Designing a minibinder against a nucleoside deaminase

The surface this binder covers, on a nucleoside deaminase from Gammaproteobacteria, is mostly helical, with glutamates scattered among hydrophobic side chains and a few polar and basic residues in adjoining loops. The binder is 65 residues long and meets it with two helices and the loop between them.

Target sequence: MHEQYMKIALEEAKKAFELGNLPIGCCIVLNGEVIARAHNLVDTNQSDLLHAELTAIRSCENLLFKNKRQATLYSTLEPCSMCAGAFVSASIGQLVYAADDNFVGSIALLKQNRYYDERLNVVTGICKEESQQLLNEYVELHKGRAHLSSKAT

Starting binder: MSDDEELERLQRANRRLYRRALALLREPGQGGKDSPAFKAVRREVMRSTEAMKAAAARVRRRERQ

Co-folded model of the target and the binder:
Amino acid sequence: MHEQYMKIALEEAKKAFELGNLPIGCCIVLNGEVIARAHNLVDTNQSDLLHAELTAIRSCENLLFKNKRQATLYSTLEPCSMCAGAFVSASIGQLVYAADDNFVGSIALLKQNRYYDERLNVVTGICKEESQQLLNEYVELHKGRAHLSSKAT
Amino acid sequence: MSDDEELERLQRANRRLYRRALALLREPGQGGKDSPAFKAVRREVMRSTEAMKAAAARVRRRERQ
Repeated sequence: MHEQYMKIALEEAKKAFELGNLPIGCCIVLNGEVIARAHNLVDTNQSDLLHAELTAIRSCENLLFKNKRQATLYSTLEPCSMCAGAFVSASIGQLVYAADDNFVGSIALLKQNRYYDERLNVVTGICKEESQQLLNEYVELHKGRAHLSSKAT
Repeated sequence: MSDDEELERLQRANRRLYRRALALLREPGQGGKDSPAFKAVRREVMRSTEAMKAAAARVRRRERQ
């Protein structure tokens, strides 16, 4: 059931939040086992590449390579094009995300290309309200910082 | 106290402030985002986060050396 794994991703999102990062979390599941979990570290590490999804994928690349299209990635927010591309390149079989990202969300854009459309097997809306609440709370706590209003809905 | 120990202490303090801010934001009947208590704790969170980031930057510089 997708909800149980999305709640694991949400626990990662809460960890990111308490460290001052965007509350975005991720986990990767293979054969019913969580093989990776990660959260946004962009502000903590001052690195724009340390998204939850990419960090999780990098941590279990060997298992993904050996088990092509068998794993599921859970993210609390629609991935950007970098992370969606990494998902496809790592041969993960299913993408499940909670909240839409109306600013840098990439799924509709990437599906305009046949290669990505055939490989982006997506389920959306799992735990959407819980994820959106964390994002709205983050924006409220950091009011006055540019770019944050695009995450609130 | 070492830079690593100071960072850990600041991280713990920052998490406590975030939890307090969220409790005030979620509390029914207290005005939520508009309450003076929430706004006061939000200012504390901002100061704490800046101190924590400065300490983290010091740790990162030492690790690169």

All structures and effects here are computed predictions, and real binding may differ. Each variant carries substitutions in the binder and is compared with the reference, the best design up to that point.

1. Q11K with T49Q makes predicted binding stronger, and this variant becomes the reference. Neither original side chain reliably reaches the target. Now Lys11, in helix 1, lies against target Leu19, while Gln49, in helix 2, grazes target Gly20 and Asp43. Binder Arg26 also settles against target Glu137, although binder Met52 leaves Leu19. The longer side chains may extend the interface, but neither is tested alone.

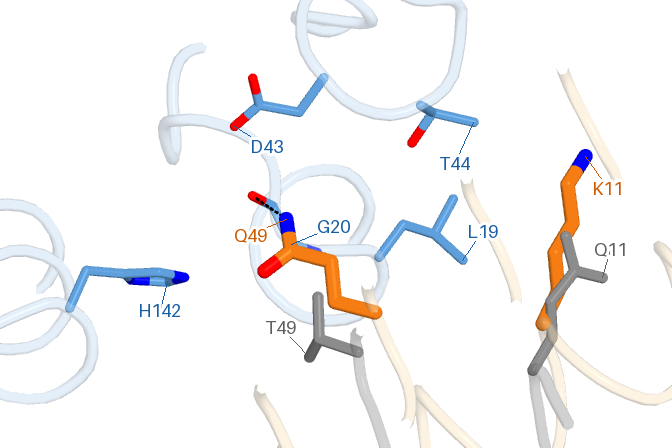
Q11K and T49Q near target Leu19, Gly20 and Asp43, with old side chains gray, new ones orange and target residues blue. In every panel, a dashed line is a polar contact in that particular model; the text counts only contacts that most of the models share.

2. With R26Y, predicted binding is much weaker. In the reference, Arg26 of helix 1 rests against target Glu137 and forms a salt bridge with it. Tyrosine cannot supply that positive charge, a likely reason for the drop, though the variant cannot be placed reliably enough to read its contacts.

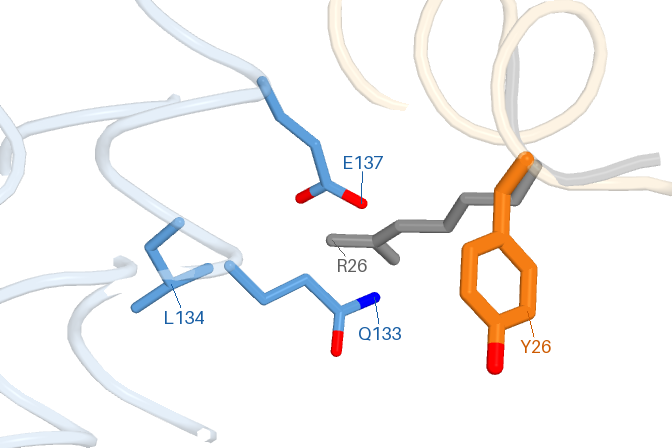
R26Y overlaid on the reference pose, near target Gln133, Leu134 and Glu137.

3. R42E weakens predicted binding. From helix 2, Arg42 hydrogen-bonds to the backbone of target Glu140 and leans on target Leu141. Glutamate loses the bond and only brushes Leu141, and binder Phe38 and Arg60 each lose a contact too. An acid probably suits this spot poorly, since it cannot donate to a backbone carbonyl and sits near Glu140's charge.

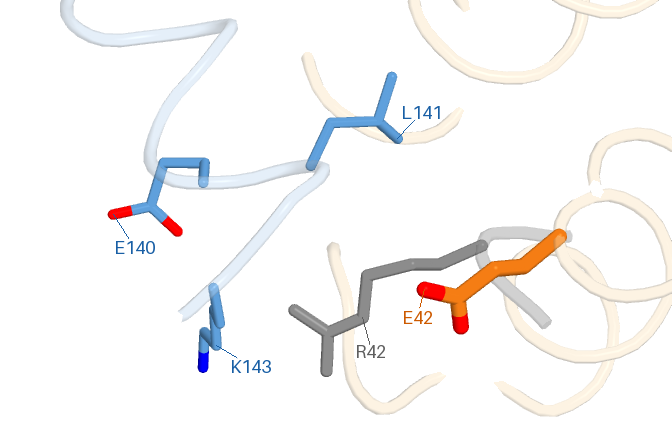
R42E beside target Glu140, Leu141 and Lys143.

4. Combining R19S and V45E gives far weaker predicted binding. Serine removes the salt bridge from Arg19, in helix 1, to target Glu18. Binder Val45, in helix 2, has no consistent target contact to lose, but a new charge there could still do harm. The modelled complex is too uncertain to show which matters.

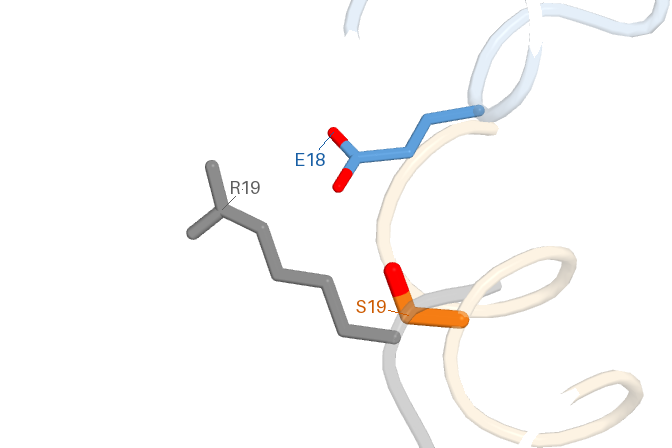
R19S next to target Glu18.

5. Predicted binding is weaker for L25F plus K33Q. Phenylalanine in helix 1 touches the same target residues as leucine, Glu137 and Glu140. In the loop, glutamine removes a positive charge near target Lys143 but gives up most of Lys33's contact with Glu140. That loss may contribute, as may the bulkier ring.

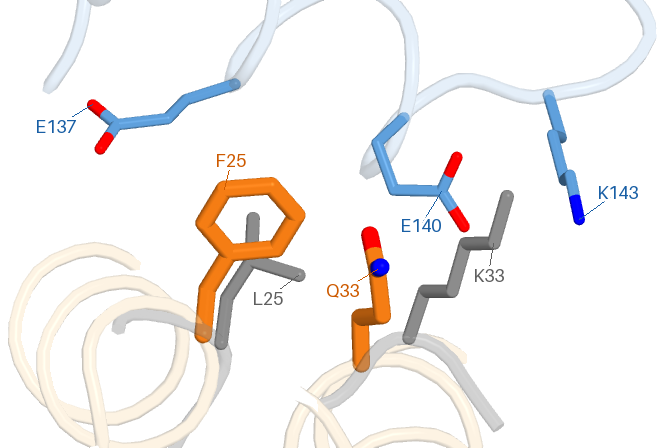
L25F and K33Q with target Glu137, Glu140 and Lys143.

6. L25R yields weaker predicted binding. Arginine might seem a natural partner for target Glu137 and Glu140, yet it forms no salt bridge and only skims Glu140. Binder Phe38 and Arg42 also lose their hold on Glu140. Leucine apparently fits the nonpolar stems of these glutamates better.

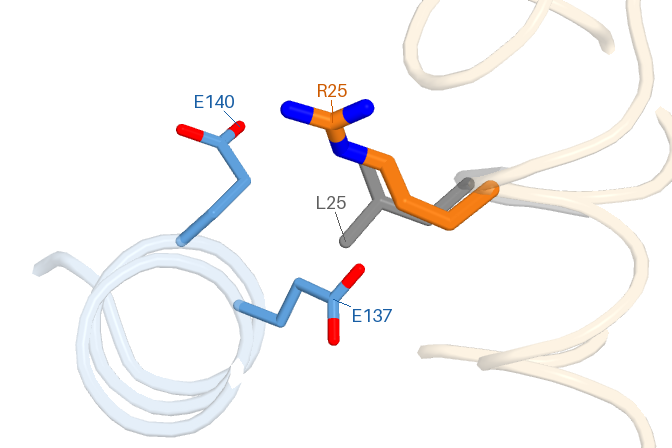
L25R near target Glu137 and Glu140.

7. K33P together with R60Q leaves predicted binding about the same, so the reference stays. Proline keeps the loop against target Glu140 without a charge near target Lys143. In helix 2, glutamine gives up Arg60's hydrogen bond and packing with target Gln46 and just reaches target Asn45, while binder Met52 regains target Leu19. These changes are either minor or offsetting.

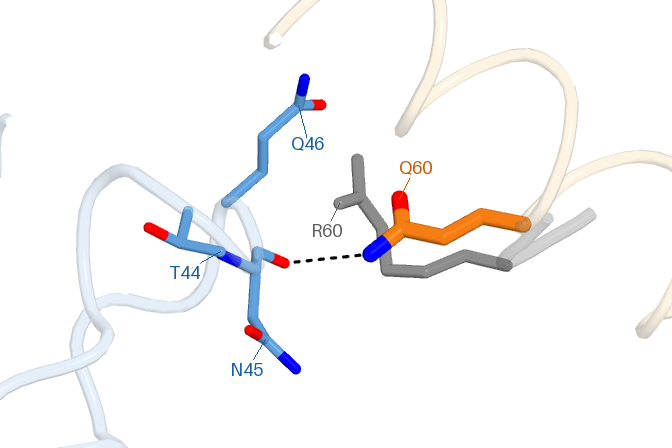
R60Q alongside target Thr44, Asn45 and Gln46.

8. Pairing K33P with K53Q makes no appreciable difference to predicted binding, and neither is kept. Pro33 again touches target Glu140. Gln53, in helix 2, removes a positive charge near target Arg145 but only lightly meets target Asp43 and Gln46. Relieving both potential repulsions does not seem to be enough.

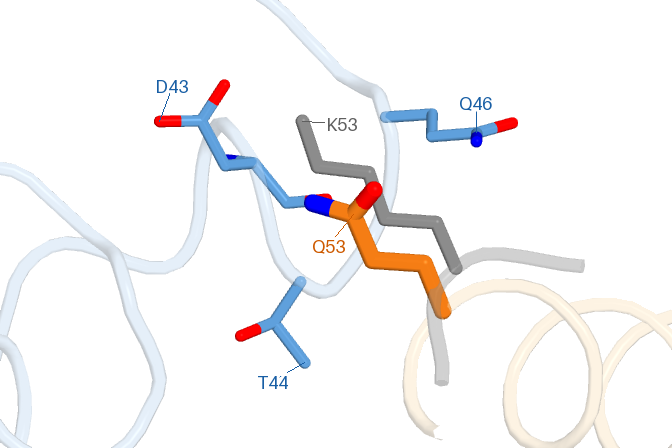
K53Q near target Asp43, Thr44 and Gln46.

9. R26Y and K33L together make predicted binding much weaker. The salt bridge to target Glu137 is again impossible, and no trustworthy binding geometry emerges. Since R26Y alone causes a large drop, this says little about leucine in the loop.

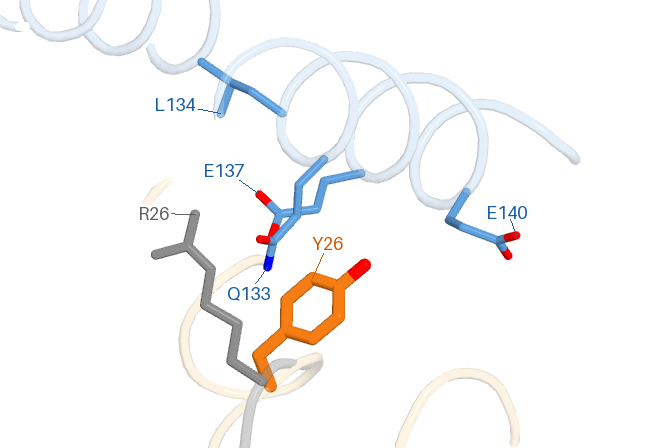
R26Y with target Gln133, Leu134, Glu137 and Glu140.

10. For M46H with K53Q, predicted binding is stronger, and this becomes the reference. Met46, in helix 2, lies against target His142, whereas histidine hydrogen-bonds to the backbone of target Leu141 and contacts target Arg145. Gln53 now bonds to target Gln46 and the backbone of target Asp43, and binder Gln49 also meets Arg145. K53Q brings no gain alongside K33P, which suggests that histidine contributes, perhaps by helping Gln53 into place.

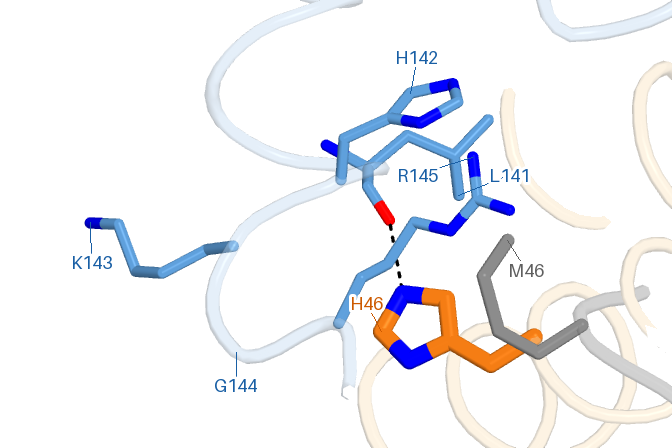
M46H beside the target stretch from Leu141 to Arg145.

11. Y18A makes predicted binding much stronger and is carried into the reference. Tyr18, in helix 1, touches target Phe17, Glu18, Gly20, Leu141 and His142, hydrogen-bonding to the last. Alanine keeps only Phe17 and Glu18, and binder Gln49 and Arg60 each lose a hydrogen bond, but binder Leu22 now reaches target Leu134. The lost contacts do not explain a gain. Possibly the large ring keeps the helix from seating well.

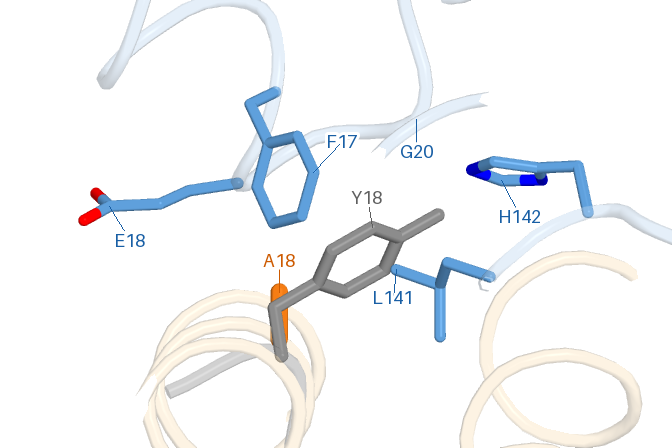
Y18A among target Phe17, Glu18, Gly20, Leu141 and His142.

12. Predicted binding is far weaker with L25N. The shorter, polar asparagine hardly reaches target Glu137, and binder Leu22 loses target Leu134. As with arginine, the result suggests that this position needs nonpolar packing, and asparagine is also a poor helix former.

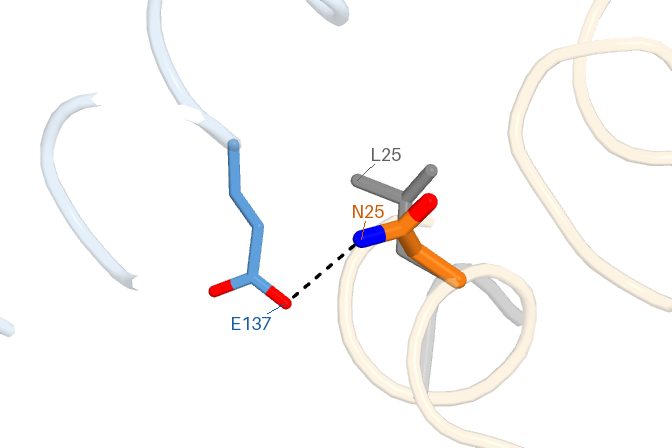
L25N next to target Glu137.

13. A18V plus R19A produces much weaker predicted binding. Valine touches target Phe17 and Leu141 but not target Glu18, and Ala19 cannot replace arginine's salt bridge to Glu18. Binder Arg15, Ala21 and Leu22 each lose a hydrophobic partner. The missing bridge, extra bulk at position 18, or both could be responsible.

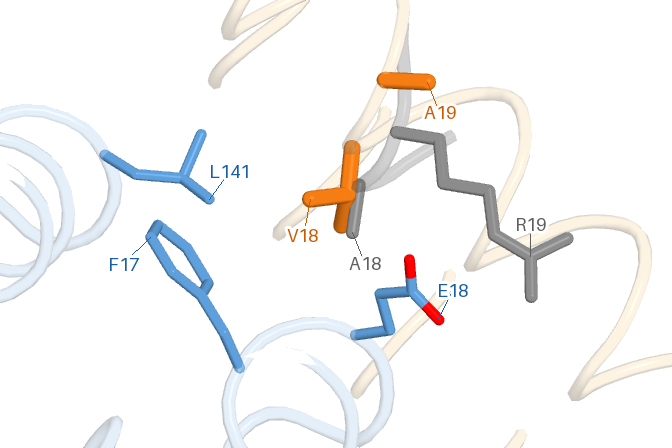
A18V and R19A near target Phe17, Glu18 and Leu141.

14. With L22K and Q53K, predicted binding is again far weaker. Leu22, in helix 1, nestles among target Phe17, Leu134 and Glu137, and lysine retains only Phe17. Lys53 trades a hydrogen bond to target Asp43 for a positive charge near target Arg145. Binder Glu50 gains a salt bridge to Arg145, but binder Asn14 and Gln49 lose contacts. Putting a charge into the hydrophobic patch is plausibly costly, though that change is not isolated.

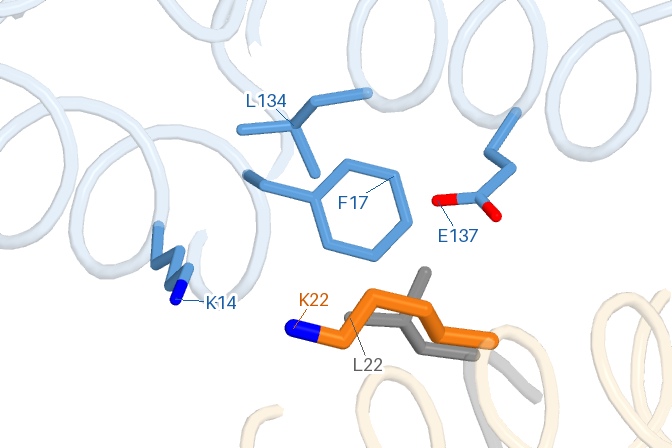
L22K surrounded by target Lys14, Phe17, Leu134 and Glu137.

15. K33E combined with F38L greatly weakens predicted binding. Both positions come away from the target: Lys33 no longer covers target Glu140, and helix 2 loses the Phe38 ring that spans Glu140 and target Leu141. Binder Asp34 ends up near Glu140, and binder Arg42 near target Lys143, both potentially repulsive pairings. Lost packing and mismatched charge probably add up.

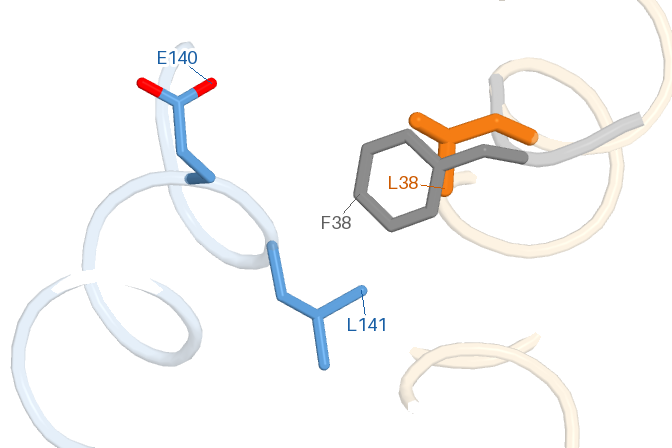
F38L beside target Glu140 and Leu141.

16. N14K with H46I results in weaker predicted binding. Lysine, in helix 1, touches target Leu19 but drops Asn14's hydrogen bond to the backbone of target Glu18. Isoleucine stays against target Arg145 but cannot bond to the backbone of target Leu141, and binder Gln49 leaves Arg145. Packing alone seems a poor replacement for these backbone bonds.

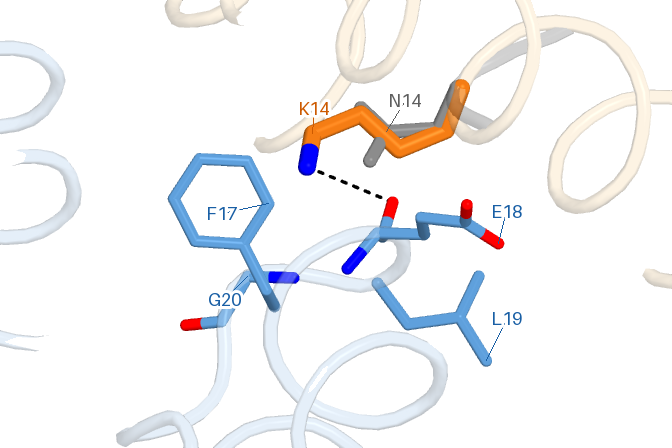
N14K near target Phe17, Glu18, Leu19 and Gly20.

The best design overall is variant 11, which carries Q11K, Y18A, M46H, T49Q and K53Q. Its predicted binding is much stronger than that of the starting binder, and its interface is modelled with confidence.

Final binder: MSDDEELERLKRANRRLARRALALLREPGQGGKDSPAFKAVRREVHRSQEAMQAAAARVRRRERQ

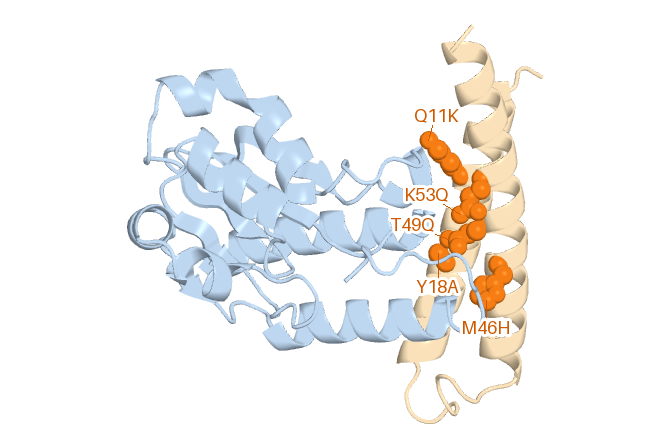
The final complex, with the target pale blue, the binder pale orange and side chains that differ from the start as orange spheres.

The predictions favor a binder that covers target Phe17, Leu134, Leu141 and the nearby glutamate stems with well-fitted nonpolar groups: a small alanine at binder position 18, leucines at 22 and 25, and probably phenylalanine at 38. Around these, they favor arginines at 26 and probably 19 to pair with target Glu137 and Glu18, and hydrogen-bond donors at 14, 42 and 46 facing the target backbone. Lysine at 11 and glutamines at 49 and 53 complete the edges, while 33 and 60 appear more tolerant. The clearest things to avoid are tyrosine at 18 or 26, polar or charged side chains at 25, and an acid at 42.